Scientist: Our target is an ATPase AAA-type core domain-containing protein from Bacillota: MIILNIELNNIYGFNDFKMNLTYPKKIVNSIIEDEHLAGRERFRYKKAVVLMGANASGKTSLGKALRNIFAMMELDFRVDPYSMVNNKYPGSFCIDFVNEDYVLRRVEGRIDSKIKLATYHYYRAAIDKNDSYETCVRKLVRDNEYEGHMIRSRFAYPDISPELRFEGVNEKTMLKTLKAVIGTLDPTLKNIVRSKDLKDSYIIKRDDQEIIIQNGKLLNTEVLSSGTAEGIEVAIMLASIIDGKETFYYCDEHFSYIHSDIEKRIFGIMLEHLGDNEQLIFTTHNTDMLDLNLPKHSYCFLEKEKVGNRYEVSVRYASDYLKRNTDSVRCAVENDLFGSIPDDSLLDSLEIDS

The starting design is an 84-residue minibinder: SEEEEYIARQRIMYYFWEIANTPPDDKEKLEEIIKEIEKIIKENFGGKELDWFRKEMKPKIEKNFKDNEILKEIFMEVIKKLKQ

The predicted pose of the binder on its target:
């Protein structure tokens, strides 16, 4: 599944929010191969996005909003879509996406917790060989078929359904990935095995105890460092990407306690394993990610500003401000072009000389 | 009408999410929710969309709540009421 455009209103902190995940022109010498729908070379989408922004800018809320909307459409009752809206005003959304069938789909919906009702409608257009996203969008027609209401999305977000991702991943791939990631973060944790007695379980054996990973959950987290505990979630996501097909991935800041160089290396491996019609949104605070030789269109920034009585979130695209391939995204971030550097002026009052 | 049946189905969906997010030992709240579902069923249903809804929900409930027998049983009772 790939997402091409996102519009959110009164959902979490998002008001009149728009995010486009397409790009207009083929990039020469990109390290991201085949950044288009397979067999549709003009249907260009951002295959990998590094999403940055200050804390509380909405990176987690964006992933959760997408999770809740697709889970609602799949009738996943473990997820509460009303949790993202308030009791005063309805939330609304419009999402353009492609699933497994080479059809551009739009879902438009409204969620109203006051009247206990969510409604949504589908639109479709066939993607012809020479279509771009823009030419295909103009062909969207109302889809009166109920089938689109019960869509099967290939959406992966670590906090939503680790059991579903873990259940679908090849056991050999999962074990190899757990060993590689966890063993890198803590070299003393080399003995990792598949449990013979427990369903969907892996065991990290230590001299003094056994650590159990069951259904993608660590059962005794207090015995591991925060970085090693995060590493389990990372390993599951990476194993899902290695073994997955046609899946959308939202990797939300699982590297808070992991070394910057390890984060960059793991992202590089994720990018290498992204197949046809797959997409990754990778959220991070690590500015060392800006040193990757990604296309400018891969870098997006969330900015949250107070406007009147509320906060508004907008997206800034590096490609809108940096037109040349030689332009430095790091230099633009360091000069606060995207509003991603925290304001620290309130700390001035705590200095001894203030 | 088709629109009225769609709206009634979407109201039942609200209560399904509410059940799934209610502590299993909060029997008073769960009973209130089930009564609201029964009311919607009595007032609005006898159509083909209800049959489709039941067919789609049962496998998802069995899969998603296999480790929560209390909620699974509650949902299965609700699904039985949709079998008319």

How does it sit?

Colleague: Nothing here comes from an assay; structures and binding effects are all model predictions. The binder's first helix lies against the target strand spanning Lys116 to His121 and reaches the loop spanning Leu75 to Tyr82. Its third helix also meets that loop, around target Phe77.

Scientist: Binder Tyr6 rests on target Thr119 and His121 and hydrogen-bonds to the Tyr120 backbone, while binder Phe16 touches target Phe77. Imagine leucine in place of Tyr6 and tyrosine in place of Phe16. How would affinity compare?

Colleague: Predicted affinity is lower than the start's. The binder shifts, with Leu6 against target Glu147 and Tyr16 still on target Phe77. Leucine cannot make tyrosine's hydrogen bond, which may contribute.

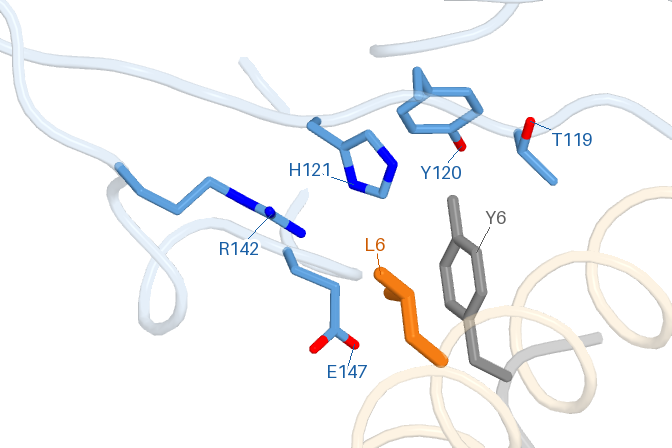
Leucine in place of Tyr6 near target Thr119, His121 and Glu147, with the old side chain gray, the new orange and the target blue. Here and below, any dashes link polar atoms that lie close in one sampled model; the description keeps to bonds found in a majority of the models.

Scientist: Binder Arg9 touches target Tyr146, and binder Asn21 grazes target Phe77 and Asp80. Is tyrosine in place of Arg9, with glutamine in place of Asn21, an upgrade or a downgrade?

Colleague: Neither; the prediction is a sideways move. Tyr9 meets target Gly148 and the longer Gln21 reaches target Asp80, while binder Gln10 loses its hydrogen bond. Gains and losses may cancel.

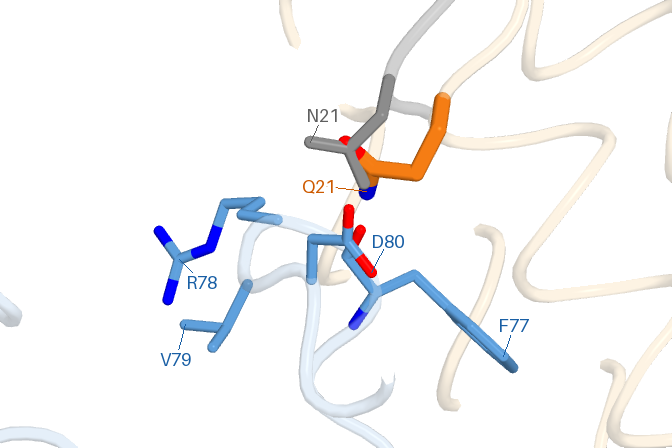
Glutamine in place of Asn21, beside target Phe77 through Asp80.

Scientist: Binder Tyr6 holds the strand, Tyr15 touches target Lys116, and Ala20 touches target Phe77. Are alanine, serine and proline in their respective places bad news?

Colleague: Yes, predicted binding suffers. Ala6 and Ser15 make no lasting contact, and Pro20 only brushes target Phe77. Two aromatic surfaces disappear and proline may strain the helix, so several causes are plausible.

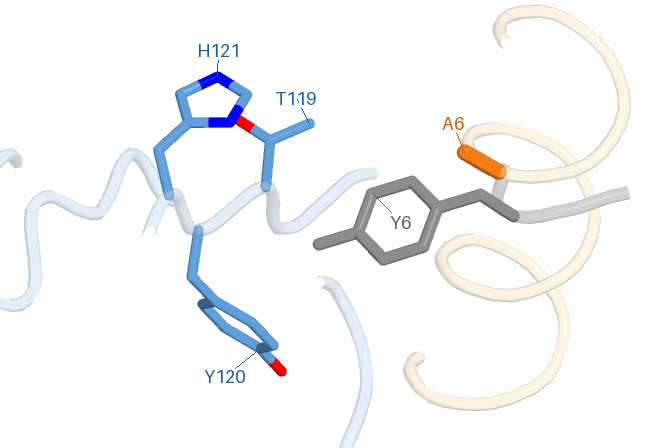
Alanine in place of Tyr6, beside target Thr119, Tyr120 and His121.

Scientist: Binder Ile7 touches target Leu117, and Tyr14 lies against target Tyr82 and Lys116. What is the impact of valine in place of Ile7, with aspartates in place of Tyr14 and the strand-bound Tyr6?

Colleague: Negative, most likely, by the predictions. In a shifted pose, Asp6 skims target Arg142 and Val7 loses contact. Asp14 hydrogen-bonds to target Tyr82 and the Ala118 backbone, but that apparently cannot repay the lost nonpolar packing.

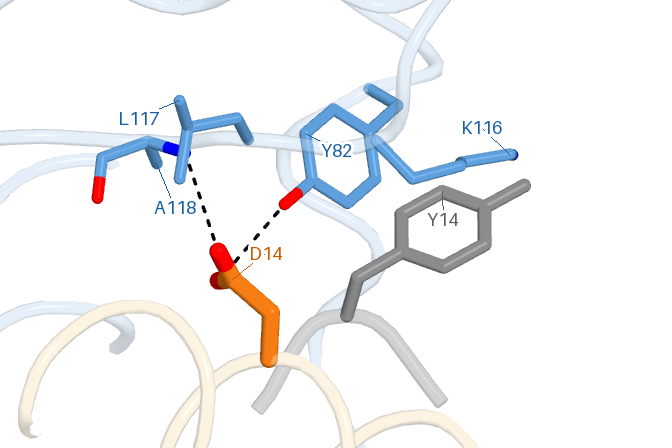
Aspartate in place of Tyr14, near target Tyr82, Lys116 and Ala118.

Scientist: Binder Trp17 touches target Met72, Phe77, Pro81 and Tyr82 and hydrogen-bonds to the Val79 backbone. Binder Asn64 hydrogen-bonds to target Asp76 and touches Arg78. How would affinity compare with phenylalanine in place of Trp17 and tyrosine in place of Asn64?

Colleague: Predicted affinity is higher, so this variant replaces the start as the incumbent, the design we build on. Phe17 gives up the hydrogen bond but keeps the packing partners, adding target Leu75 and Asp76. Tyr64 lies against target Asp76 and Arg78. Either ring may fit the loop better; their contributions cannot be separated.

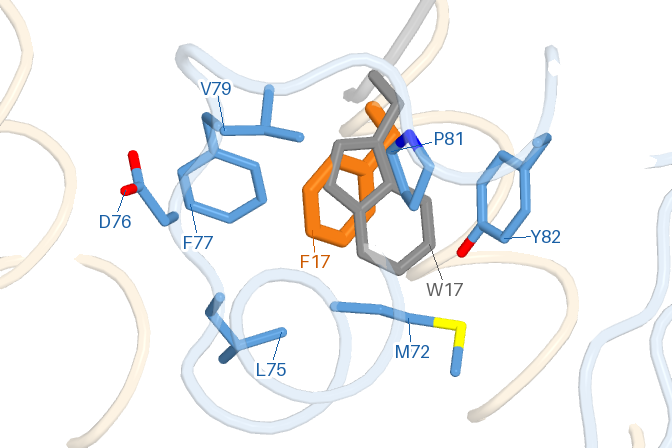
Phenylalanine in place of Trp17, among target Met72, Leu75, Phe77 and Tyr82.

Scientist: Binder Tyr14 now touches target Tyr82, Ser113, Lys116 and Leu117, and binder Phe16 touches target Phe77. Phenylalanine in place of Tyr14, lysine in place of Phe16: upgrade or downgrade?

Colleague: A predicted downgrade. The binder shifts, Phe14 trades target Ser113 for Pro81 and Ala118, and Lys16 lies on target Leu75 and Phe77. A charge beside those greasy residues may be costly, as may losing the hydroxyl.

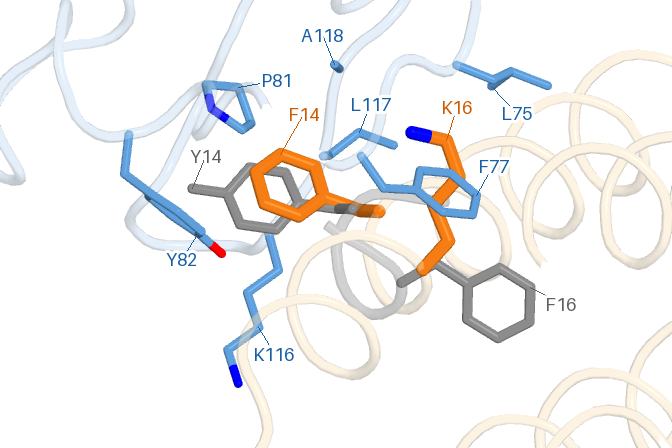
Phenylalanine in place of Tyr14 and lysine in place of Phe16, near target Phe77, Tyr82 and Lys116.

Scientist: Binder Ala20 touches target Phe77, while Ile61 now has no stable target partner. Is valine in place of Ala20, with glutamate in place of Ile61, bad news?

Colleague: No, the computed news is neutral. Val20 adds target Arg78. As the pose shifts, the fourth helix gains loop contacts and the third loses some, perhaps an even trade. The incumbent stays.

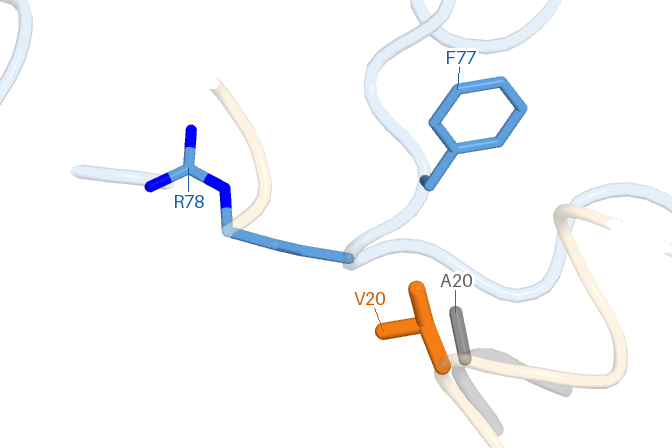
Valine in place of Ala20, beside target Phe77 and Arg78.

Scientist: Binder Tyr15 and Glu18 both touch target Lys116, Glu18 with a salt bridge, while binder Asn68 lacks a regular contact. How would you describe leucines in place of Tyr15 and Glu18, plus glutamine in place of Asn68?

Colleague: Most likely positive for predicted binding, and all three join the incumbent. Neither leucine holds the target, but in a shifted pose Gln68 hydrogen-bonds to the target's Leu75 backbone and touches its Arg78. Binder Arg9 gains a salt bridge with target Glu147. Glutamine's extra reach may help, as may leucine's preference for helices.

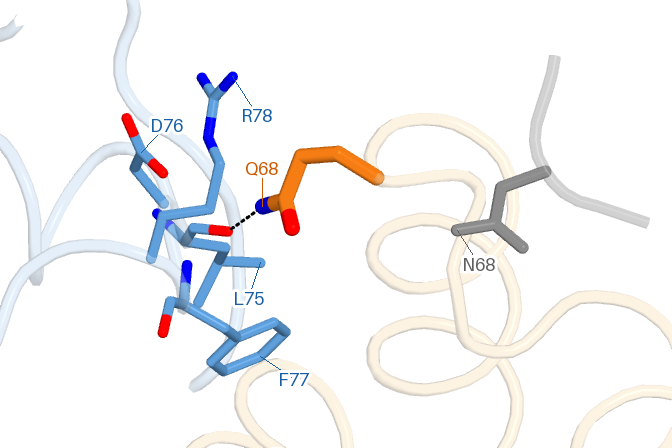
Glutamine in place of Asn68 near target Leu75 and Arg78, with the old binder overlaid on the new pose.

Scientist: Binder Gln10 hydrogen-bonds to the target's Ala118 backbone, Phe17 touches target Val79, Asp80 and Tyr82, and Ala20 touches target Phe77. Imagine alanine, asparagine and valine in their respective places. How does affinity compare?

Colleague: Modelled affinity is roughly unchanged, so the incumbent stands. Ala10 hardly reaches the strand, but Asn17 hydrogen-bonds to the target backbone at Phe77 and Val79, and Val20 adds target Arg78. These loop contacts may offset the losses.

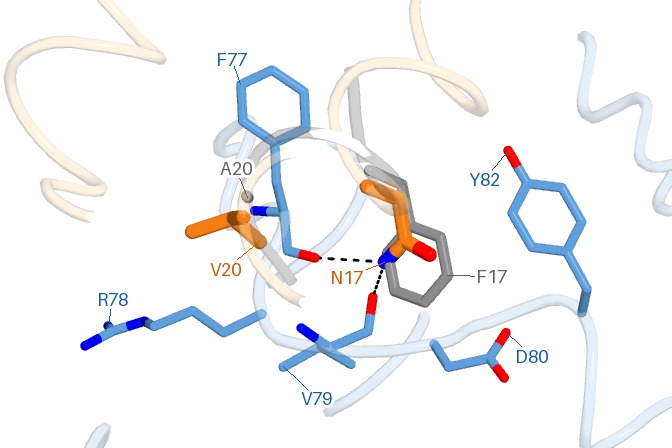
Asparagine in place of Phe17 and valine in place of Ala20, near target Phe77, Arg78 and Val79.

Scientist: Binder Tyr6 touches the target's strand and Glu147, Tyr14 its Tyr82 and Lys116, and Phe16 its Phe77. Are threonine, glutamate and asparagine in their respective places an upgrade or a downgrade?

Colleague: A large predicted downgrade. No reliable placement emerges, so the new contacts are unknown. Replacing three aromatic rings with polar groups probably removes too much packing surface.

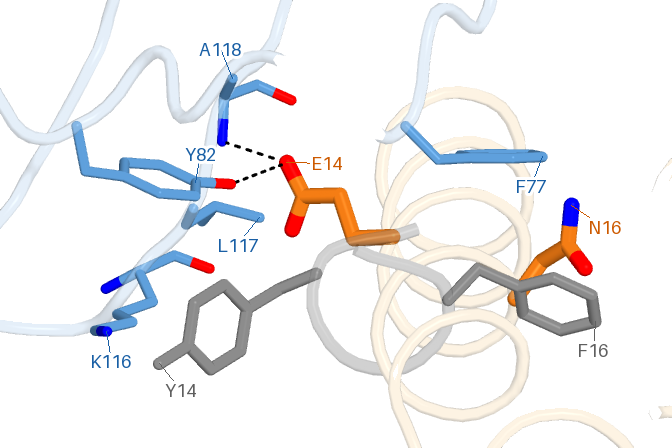
Glutamate in place of Tyr14 and asparagine in place of Phe16, with target Phe77, Tyr82 and Lys116.

Scientist: Binder Ser1 has no persistent contact, and binder Phe75, on the fourth helix, rests on target Leu75 and Phe77. Is glycine in place of Ser1, with leucine in place of Phe75, bad news?

Colleague: Yes, predicted binding suffers badly. Gly1 stays free and the new leucine keeps both partners, but binder Phe17 loses target Tyr82, and binder Met76 loses target Leu75. The missing ring is the likelier cause, perhaps because it helps seat both helices.

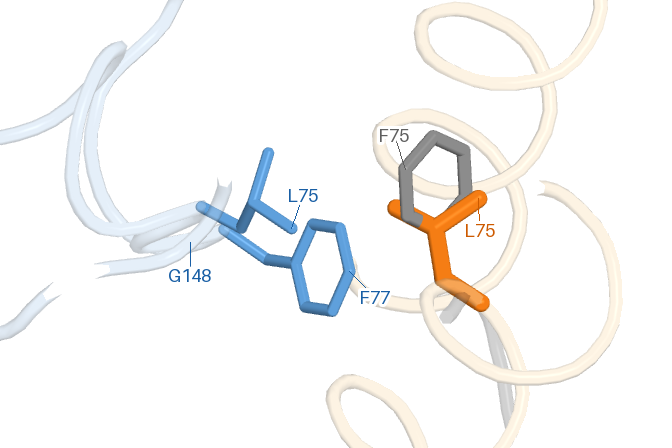
Leucine in place of binder Phe75, near target Leu75, Phe77 and Gly148.

Scientist: Binder Met13 lightly brushes the target around Met72 and Phe77; binder Ala20 and Phe75 both touch that Phe77. What is the impact of asparagine, valine and isoleucine in their respective places?

Colleague: Most likely negative, as modelled. All three touch target Phe77, but binder Arg9 loses its salt bridge. Val20 also appears in neutral variants, so suspicion falls on polar Asn13 in greasy surroundings or on isoleucine replacing a flat ring.

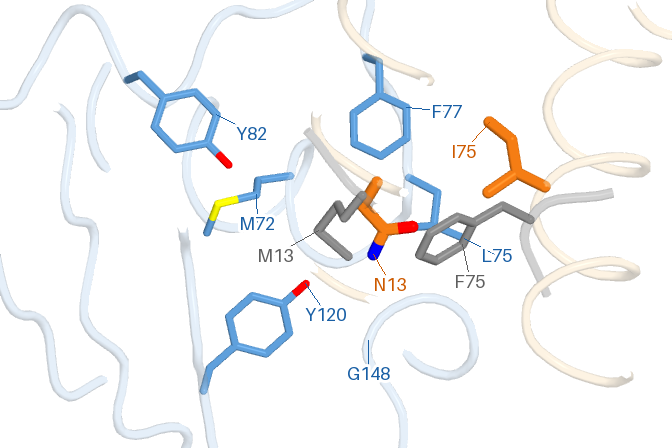
Asparagine in place of Met13 and isoleucine in place of Phe75, near target Met72, Leu75 and Phe77.

Scientist: Binder Ile7 touches target Leu117, Gln10 bonds to target Ala118, and Phe75 covers the loop. Imagine valine, proline and methionine in their respective places. How would affinity compare?

Colleague: It is predicted to be far lower. Val7 and Met75 keep their partners, while Pro10 only skims the strand. Since a variant with alanine there is tolerated, helix distortion by proline or loss of the Phe75 ring seems likelier than the missing hydrogen bond.

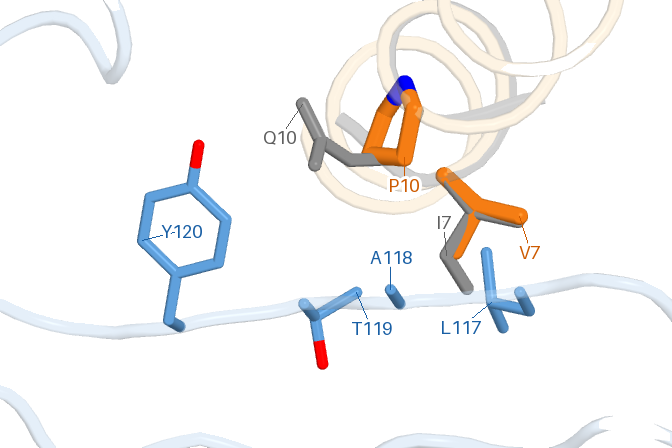
Proline in place of Gln10 and valine in place of Ile7, along target Leu117 through Tyr120.

Scientist: Take glutamine in place of Ile7, which meets target Leu117, and tryptophan in place of Phe75, which meets target Leu75 and Phe77. Upgrade or downgrade?

Colleague: A steep downgrade in expected binding. Both keep those partners, but binder Gln10 loses its hydrogen bond and Phe17 loses target Tyr82. Tryptophan may be too bulky, or glutamine too polar; the contacts alone don't explain so large a drop.

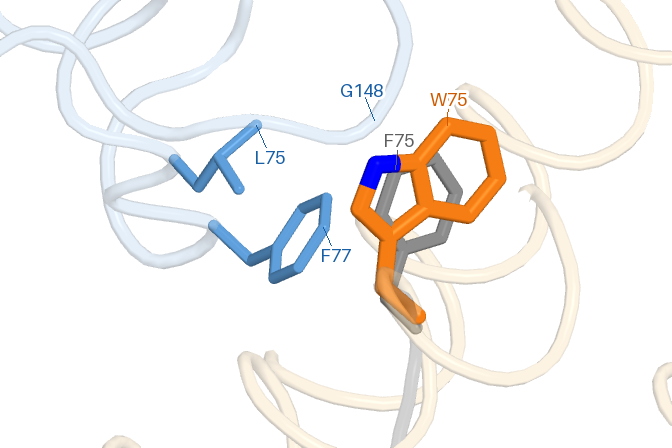
Tryptophan in place of binder Phe75, near target Leu75, Phe77 and Gly148.

Scientist: Binder Gln10 and Gln68 hydrogen-bond to the target backbone at Ala118 and Leu75, respectively. Is histidine in place of Gln10, with asparagine in place of Gln68, bad news?

Colleague: Yes, computed binding weakens. The binder sits differently, with His10 against target Tyr120 and Asn68 disengaged. The shorter amide may fall short of the loop, or histidine may redirect the first helix.

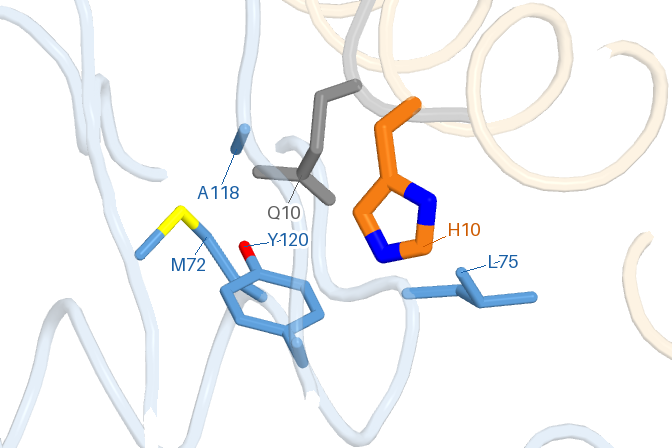
Histidine in place of Gln10 near target Ala118 and Tyr120, with the old binder overlaid on the new pose.

Scientist: Which design comes out best?

Colleague: The one carrying Leu15, Phe17, Leu18, Tyr64 and Gln68, predicted to bind far better than the start: SEEEEYIARQRIMYLFFLIANTPPDDKEKLEEIIKEIEKIIKENFGGKELDWFRKEMKPKIEKYFKDQEILKEIFMEVIKKLKQ

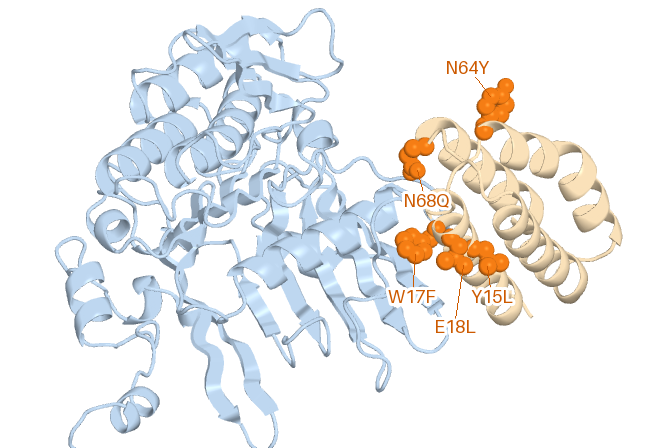
The final complex, with the target pale blue, the binder pale orange and side chains changed from the start as orange spheres.

Scientist: What does this target want from a binder?

Colleague: The predictions favor nonpolar packing around target Leu75 and Phe77, supplied by binder Phe16, Ala20, Leu71, Phe75 and Met76, with glutamine at binder position 68 reaching the loop's backbone. They also favor binder Tyr6 and Ile7 on the strand, Tyr14 against target Tyr82 and Lys116, and positive Arg9 and Lys83 beside target Glu147. Binder position 17 suits phenylalanine, though asparagine passes in one combination, and position 20 accepts valine.

Because the mutations come in groups, individual preferences are inferences. Still, the predictions argue against proline in the first helix and against replacing binder Tyr6, Tyr14, Phe16 or Phe75. At that last position, variants with leucine, isoleucine, methionine or tryptophan all fare worse despite touching the same target residues, suggesting that the side chain's shape matters as well as its greasiness.